Mutating a minibinder against a heat shock protein

The binder covered a patch of a heat shock protein made up of a short helix near the start of the chain, the long loop after it, and a stretch of loop and strand from later in the sequence.

Target sequence: MLSDALSRLKRIEALQRLDFGVSPHDGWEPPMDLIETETELLAYVALPGVDTETIEIDASAGRLRLSGRRDRPEALRNAAILRLELPWGRFERQVAIPDAPYRVTREVCPGGLLIRLAKISRGAVA

Starting binder: HFKTKEERAKEAQERAKEIVKGLAKELEENGLSLELLEKYMEIFQREFGPKGSNILEKIRIYFSAQVDELEEKGEYSKEELKKFRRKYLGQ

Predicted starting complex, target first:
């Protein structure tokens, strides 16, 4: 149970501690590991709580691009904010990849999304 | 004087922090009011535009919590608060 003075203190502290993130793109930029194996590229993207079917993914022209939205869980609504550091709302990330054909799939993983870019052999695609 | 997209993003974050410092000072001096929230929402919207901004998304979250507090205090009509939510918070 918060008094008026405590509420004012919490309001100002939460405001002063807002973390806006830094991104050169529209929206926030999820962290990504990009790993190469003999048969595929694997992109693991930190997107906890995002429905992976709503994420737009494009792997073409030497670029892997993904975008979507990360909405706050219902449990966090209608409560006092003491700290707001996590990125919410629209996100976008792109990274350079070898300019080659890929078969793209996505998988749900704990904490985010695993994108598989299966390498397509030029002779096998024929 | 060339500025990259990364430099512009960093400048936007710094500008947002400057605006936040002004808001924090007014909150400390004057307390919470719907008029103060309106003033700063207009400033944030002018500075950071209507779409795709992490800055605006976080400010809307913060301001939504403040409007909820104003509603609990009962100092404003429900229609005034609903109008603010529709205009600025996408609700």
């Amino acid at each position: 149970m918060l008094s008026d003075a405590l509420s004012r203190l919490k309001r100002i502290e939460a405001l002063q501690r807002l973390d806006f993130g830094v991104s050169p793109h529209d929206g926030w930029e999820p962290p990504m590991d990009l790993i190469e194996t003999e048969t595929e590229l694997l992109a693991y993207v930190a997107l906890p709580g995002v429905d992976t079917e709503t994420i737009e993914i494009d792997a073409s022209a030497g670029r892997l691009r993904l975008s979507g939205r990360r909405d706050r869980p219902e449990a966090l609504r209608n409560a006092a904010i003491l700290r707001l550091e996590l990125p919410w709302g629209r996100f976008e990330r792109q990274v350079a990849i070898p300019d080659a054909p890929y078969r793209v799939t996505r998988e749900v993983c704990p904490g985010g999304l695993l994108i598989r870019l299966a390498k397509i052999s030029r002779g096998a695609v024929a | 004087h060339f500025k990259t997209k990364e430099e512009r993003a960093k400048e936007a974050q710094e500008r947002a922090k400057e605006i936040v410092k002004g808001l924090a000072k007014e909150l400390e001096e004057n307390g919470l009011s719907l008029e103060l929230l309106e003033k700063y929402m207009e400033i944030f919207q002018r500075e950071f535009g209507p779409k795709g901004s992490n800055i605006l998304e976080k400010i809307r979250i913060y301001f939504s919590a403040q409007v909820d507090e104003l509603e609990e205090k009962g100092e404003y009509s429900k229609e005034e608060l609903k109008k603010f939510r529709r205009k600025y918070l996408g609700q």

The binder's first and third helices made most of the contacts. All structures and binding changes here were computed, not measured. Each trial was compared with the baseline, the best design up to then. Residue names such as F20 belong to the target unless assigned to the binder, and mutated positions are always the binder's.

Trial 1. Q to K at position 13 came with N to Y at position 54. The glutamine had grazed F20, G21 and V22, and the asparagine had packed on G27 and W28. Together, the mutations appeared to favor predicted binding and were kept. The lysine packed on V22, while the tyrosine added packing on S23 and backbone hydrogen bonds with S23 and D26. Fuller coverage of this loop probably helped.

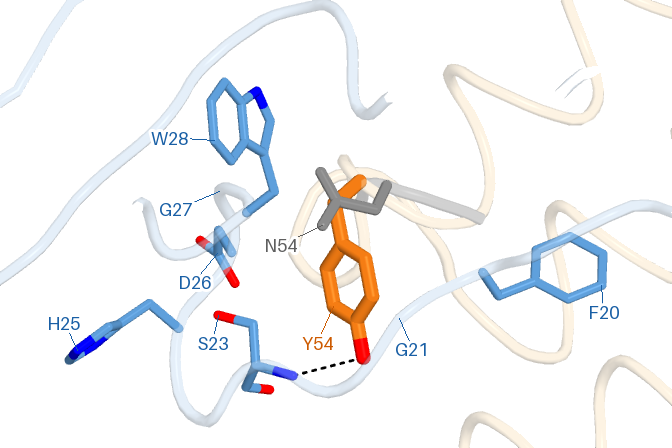
N to Y at position 54, with the old side chain gray, the new one orange, and target residues including S23, D26 and W28 blue. Each close-up shows one of several predicted models, with close polar atoms joined by dashes; the description keeps to bonds found in a majority of the models.

Trial 2. A to K at position 24 replaced an alanine lying against Q16, and G to F at position 52 a glycine skimming D26. The binder was predicted to bind more tightly, and both mutations stayed. The lysine reached I12 as well. The phenylalanine made little contact, but the binder's neighboring S53 gained hydrogen bonds to D26, so the benefit may have been indirect.

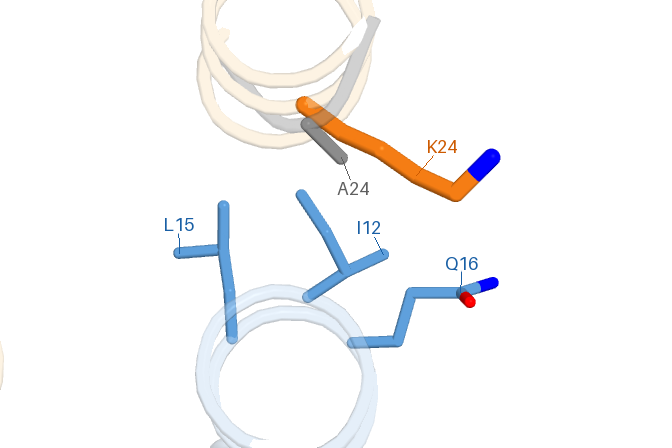
A to K at position 24, with target I12, L15 and Q16.

Trial 3. K to M at position 10 altered a residue just brushing V22, and I to Q at position 61 one resting on R72, L84 and W88. The modelled interaction lost much of its strength, and the baseline stood. The methionine packed on V22, but the glutamine missed L84. A polar amide plausibly suited this largely hydrophobic site poorly.

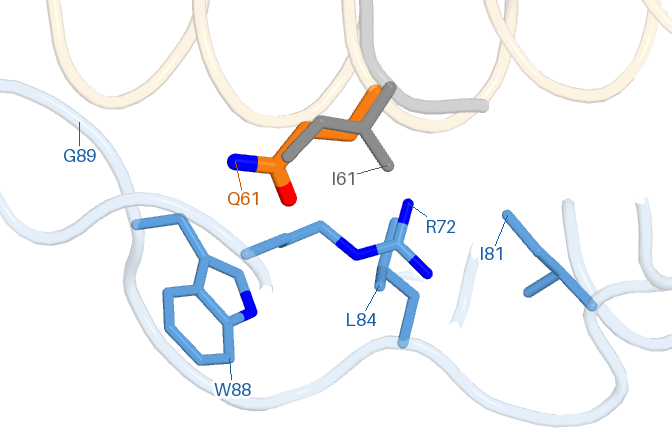
I to Q at position 61, with target R72, L84 and W88.

Trial 4. The mutations were V to I at position 20, F to A at position 52, Q to A at position 66 and D to L at position 68. The valine had packed on L15 and F20, the glutamine had hydrogen-bonded to R11, and the other two had grazed the target. The set left the predicted hold far looser and was discarded. The complex could not be modelled reliably, so the cause remained unclear.

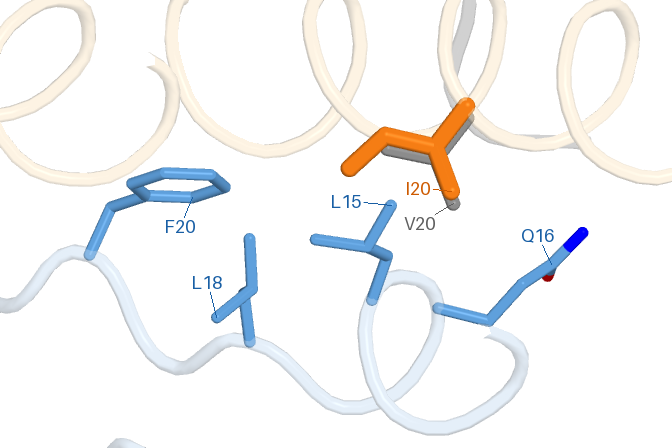
V to I at position 20, with target L15, L18 and F20.

Trial 5. L to I at position 32 changed a contact with R11, and Y to R at position 54 replaced the ring spread over the loop from F20 to W28. The pair appeared to disfavor predicted binding strongly and was dropped. The isoleucine still met R11. The arginine hydrogen-bonded to the F20 and G21 backbone but lost S23 and D26, which were probably the more useful partners.

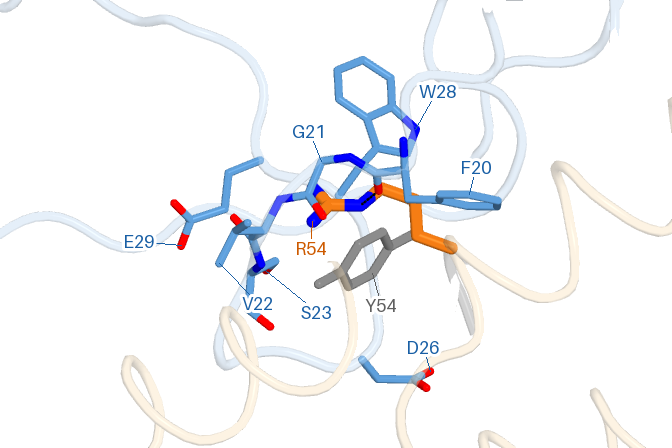
Y to R at position 54, with target F20, G21, S23 and W28.

Trial 6. G to S at position 31, which had no steady contact, accompanied Y to F at position 62. That tyrosine had packed on A14, L15 and L18 and hydrogen-bonded to the R11 backbone. The variant was expected to bind more tightly and became the baseline. The serine stayed clear of the target, while the phenylalanine gave up the hydrogen bond and added I81, suggesting that this hydrophobic pocket needed no hydroxyl. The binder's L27 and E28 also gained backbone hydrogen bonds to R8.

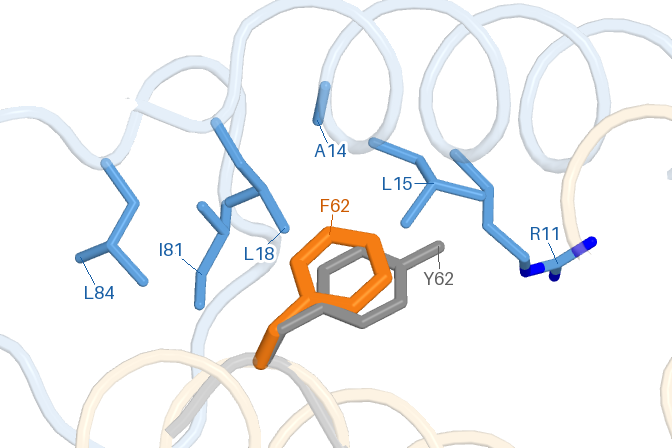
Y to F at position 62, with target A14, L15, L18 and I81.

Trial 7. This trial combined K to A at position 24, Q to E at position 45, P to R at position 50 and E to R at position 72. The lysine had touched I12 and Q16, the proline had skimmed D26, and the others had no steady partner. The computed interaction gained strength, and all four were carried forward. The restored alanine kept only Q16, and positions 45 and 50 gained no contacts. The arginine at position 72 hydrogen-bonded to N78, a possible contributor that was not tested alone.

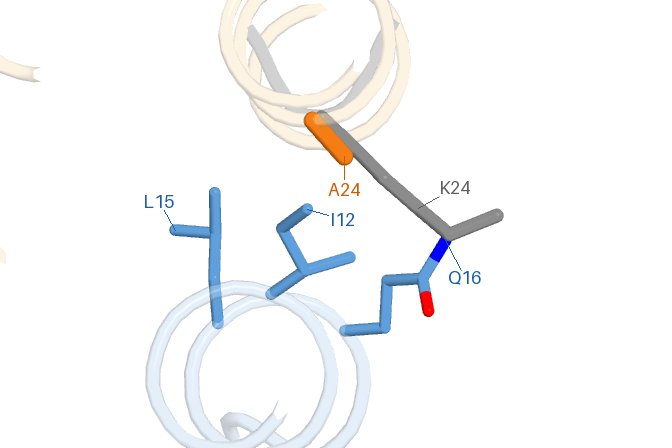
K to A at position 24, with target I12, L15 and Q16.

Trial 8. A to G at position 9 removed a methyl group lying on S23, and E to I at position 69 replaced the salt-bridge partner of R11. The predicted hold became looser, so neither was kept. Both new residues only grazed the target. Losing the charge pair may have mattered, as may glycine's tendency to destabilize a helix.

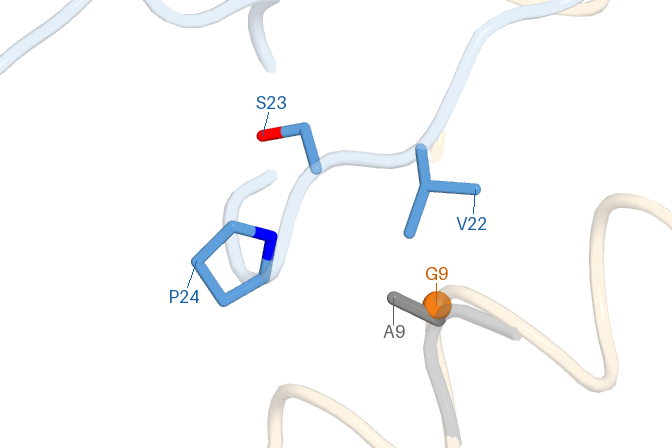
A to G at position 9, with target V22, S23 and P24.

Trial 9. L to F at position 32 changed the leucine against R11, and F to P at position 52 a residue whose backbone hydrogen-bonded to D26. Together they appeared to disfavor predicted binding and were set aside. The new phenylalanine still packed on R11. The proline touched D26 without the hydrogen bond, perhaps because proline has no backbone NH to donate.

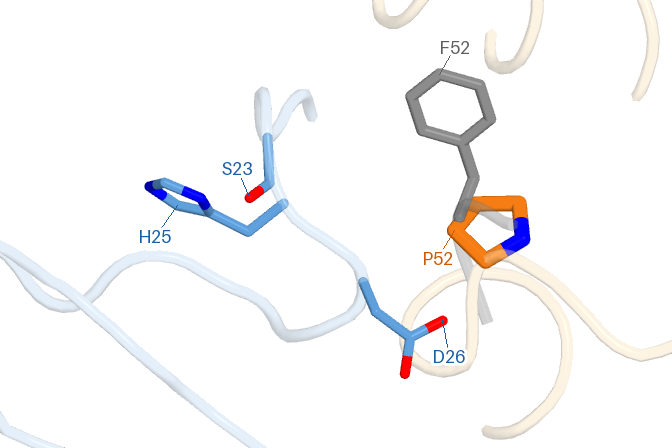
F to P at position 52, with target S23, H25 and D26.

Trial 10. The mutations were V to F at position 20, L to I at position 27, Y to F at position 40 and Y to A at position 54. Position 20 had touched L15 and F20, position 27 R11 and I12, position 40 nothing steadily, and position 54 the loop from V22 to W28. The binder was predicted to bind far less tightly, and the baseline held. No dependable arrangement emerged, leaving crowding at position 20 and lost packing at position 54 as guesses.

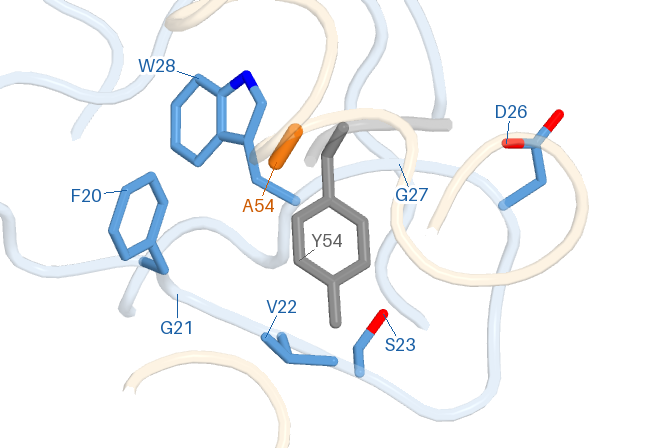
Y to A at position 54, with target S23, D26 and W28.

Trial 11. A to S at position 9 and I to F at position 55 replaced residues packed on S23 and F20, respectively. The modelled interaction weakened sharply, and the pair was rejected. Both contacts survived, and the serine added a hydrogen bond to the S23 backbone. However, the binder's S53 and Y54 lost hydrogen bonds with the D26 backbone, hinting that the loop had shifted.

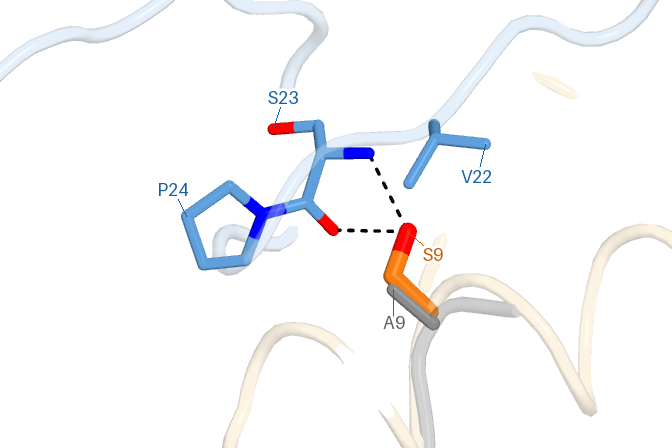
A to S at position 9, with target V22, S23 and P24.

Trial 12. E to V at position 28 changed a contact with I12, and Y to A at position 54 removed the ring lying across V22, S23, G27 and W28. This left the predicted hold far looser, and neither stayed. The valine hardly reached the target, and the alanine kept only W28. The binder's F52 and S53 also lost backbone hydrogen bonds to D26, suggesting that the ring had supported them.

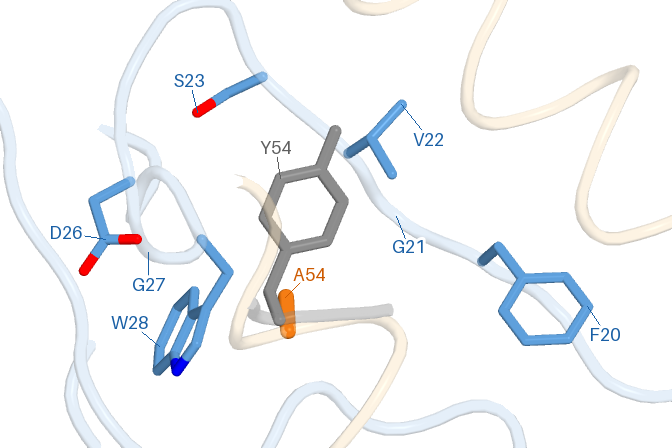
Y to A at position 54, with target V22, S23, G27 and W28.

Trial 13. Y to L at position 54 replaced the same ring, and I to L at position 61 the residue on R72, L84 and W88. The pair appeared strongly unfavorable to predicted binding and was dropped. The leucine at position 54 packed on G21, V22 and W28 without the tyrosine's hydrogen bonds, and the one at position 61 missed L84. Hydrophobicity seemed insufficient without a matching shape.

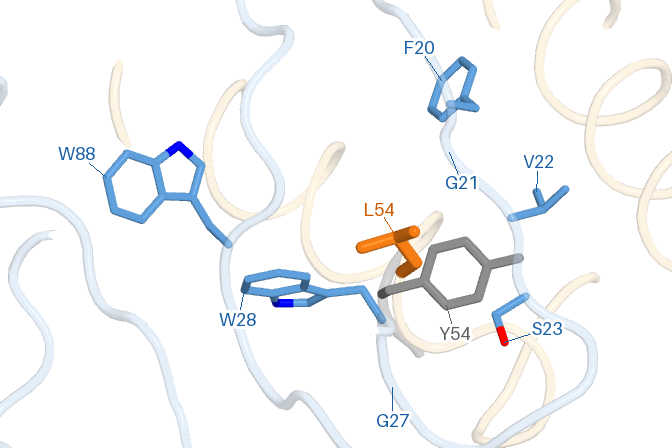
Y to L at position 54, with target G21, V22 and W28.

Trial 14. R to M at position 50 altered a faint contact with D26, and F to L at position 62 the ring among A14, L15, L18 and I81. The binder was expected to bind much less tightly, so the baseline remained. The methionine was just as peripheral as the arginine, while the leucine lost A14 and L18, probably underfilling the pocket.

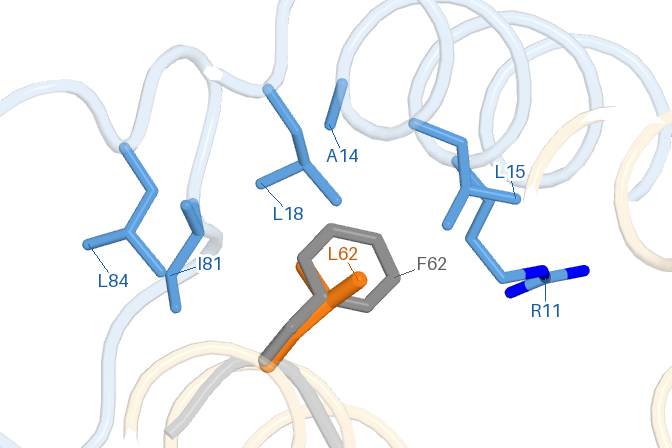
F to L at position 62, with target A14, L15, L18 and I81.

Trial 15. I to V at position 55 shortened a side chain on F20, and A to L at position 65 enlarged one on I81. The computed interaction lost a great deal of strength, and both were discarded. The valine still met F20, though the binder's I59 no longer did, and the leucine added R77 and A79. The contacts did not clearly explain so large a loss.

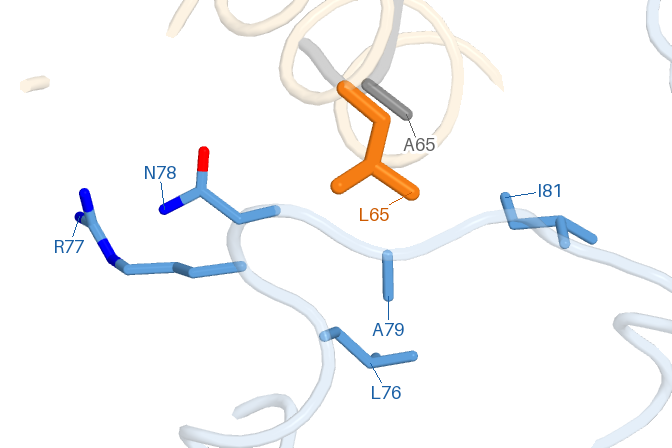
A to L at position 65, with target R77, A79 and I81.

Trial 16. This trial joined Y to P at position 54, I to A at position 61, F to Q at position 62 and Q to E at position 66. The old residues had engaged, in turn, the loop around S23, the L84 and W88 patch, the L15 pocket and R11. The predicted hold became far looser, and the set was rejected. The binder could not be placed with confidence, plausibly because several packing sites were stripped at once.

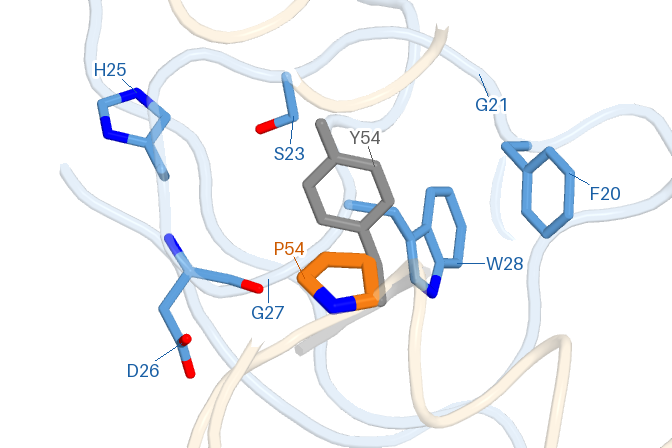
Y to P at position 54, laid onto the earlier design's pose, with target S23, D26 and W28.

Trial 17. F to Q at position 62 replaced the ring among A14, L15, L18 and I81, and R to E at position 72 the hydrogen-bond partner of N78. Together they appeared to disfavor predicted binding and were not kept. The glutamine touched only L18, and the glutamate had no steady partner. Either loss could have contributed.

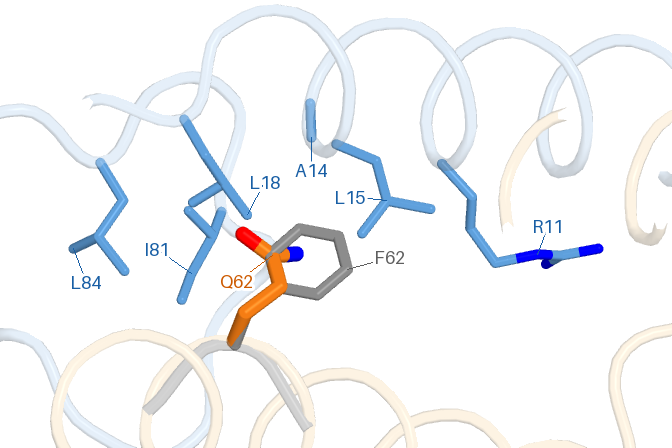
F to Q at position 62, with target A14, L15, L18 and I81.

The best design came from trial 7, with a confidently modelled interface and predicted binding far better than at the start.

Final binder: HFKTKEERAKEAKERAKEIVKGLAKELEENSLSLELLEKYMEIFEREFGRKFSYILEKIRIFFSAQVDELERKGEYSKEELKKFRRKYLGQ

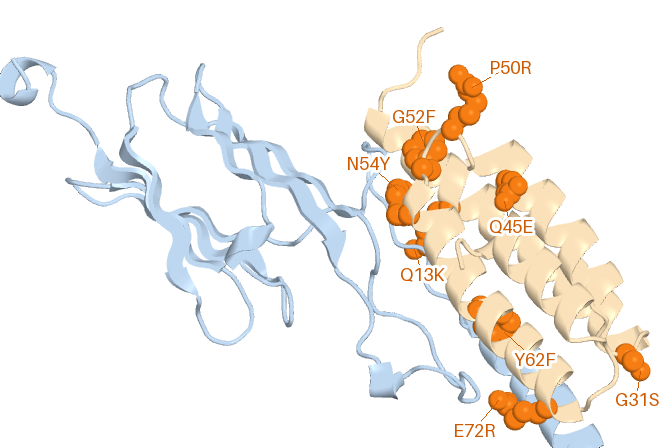
The final complex, with the target pale blue, the binder pale orange, and side chains that differ from the start as orange spheres.

Most mutations were tested in groups, so the preferences of single positions are inferences. The predictions favor two aromatic anchors on the binder: tyrosine at position 54 along the target's S23 to W28 loop, and phenylalanine at position 62 in the pocket of A14, L15, L18 and I81. Around them, they favor snug nonpolar packing, with valine at position 20 on L15 and F20, isoleucine at 55 on F20, isoleucine at 61 reaching L84, and alanine at 9 and 65.

The favored polar contacts run from positions 52 to 54 to D26, from glutamine at 66 and glutamate at 69 to R11, and possibly from arginine at 72 to N78. The binder's E57, paired with R69, and its K58, bonded to the target's backbone, persisted but were never mutated. The predictions argue against nonaromatic replacements at positions 54 and 62, against reshaping the snug nonpolar side chains, and against new contacts that come at the cost of the hydrogen bonds to D26.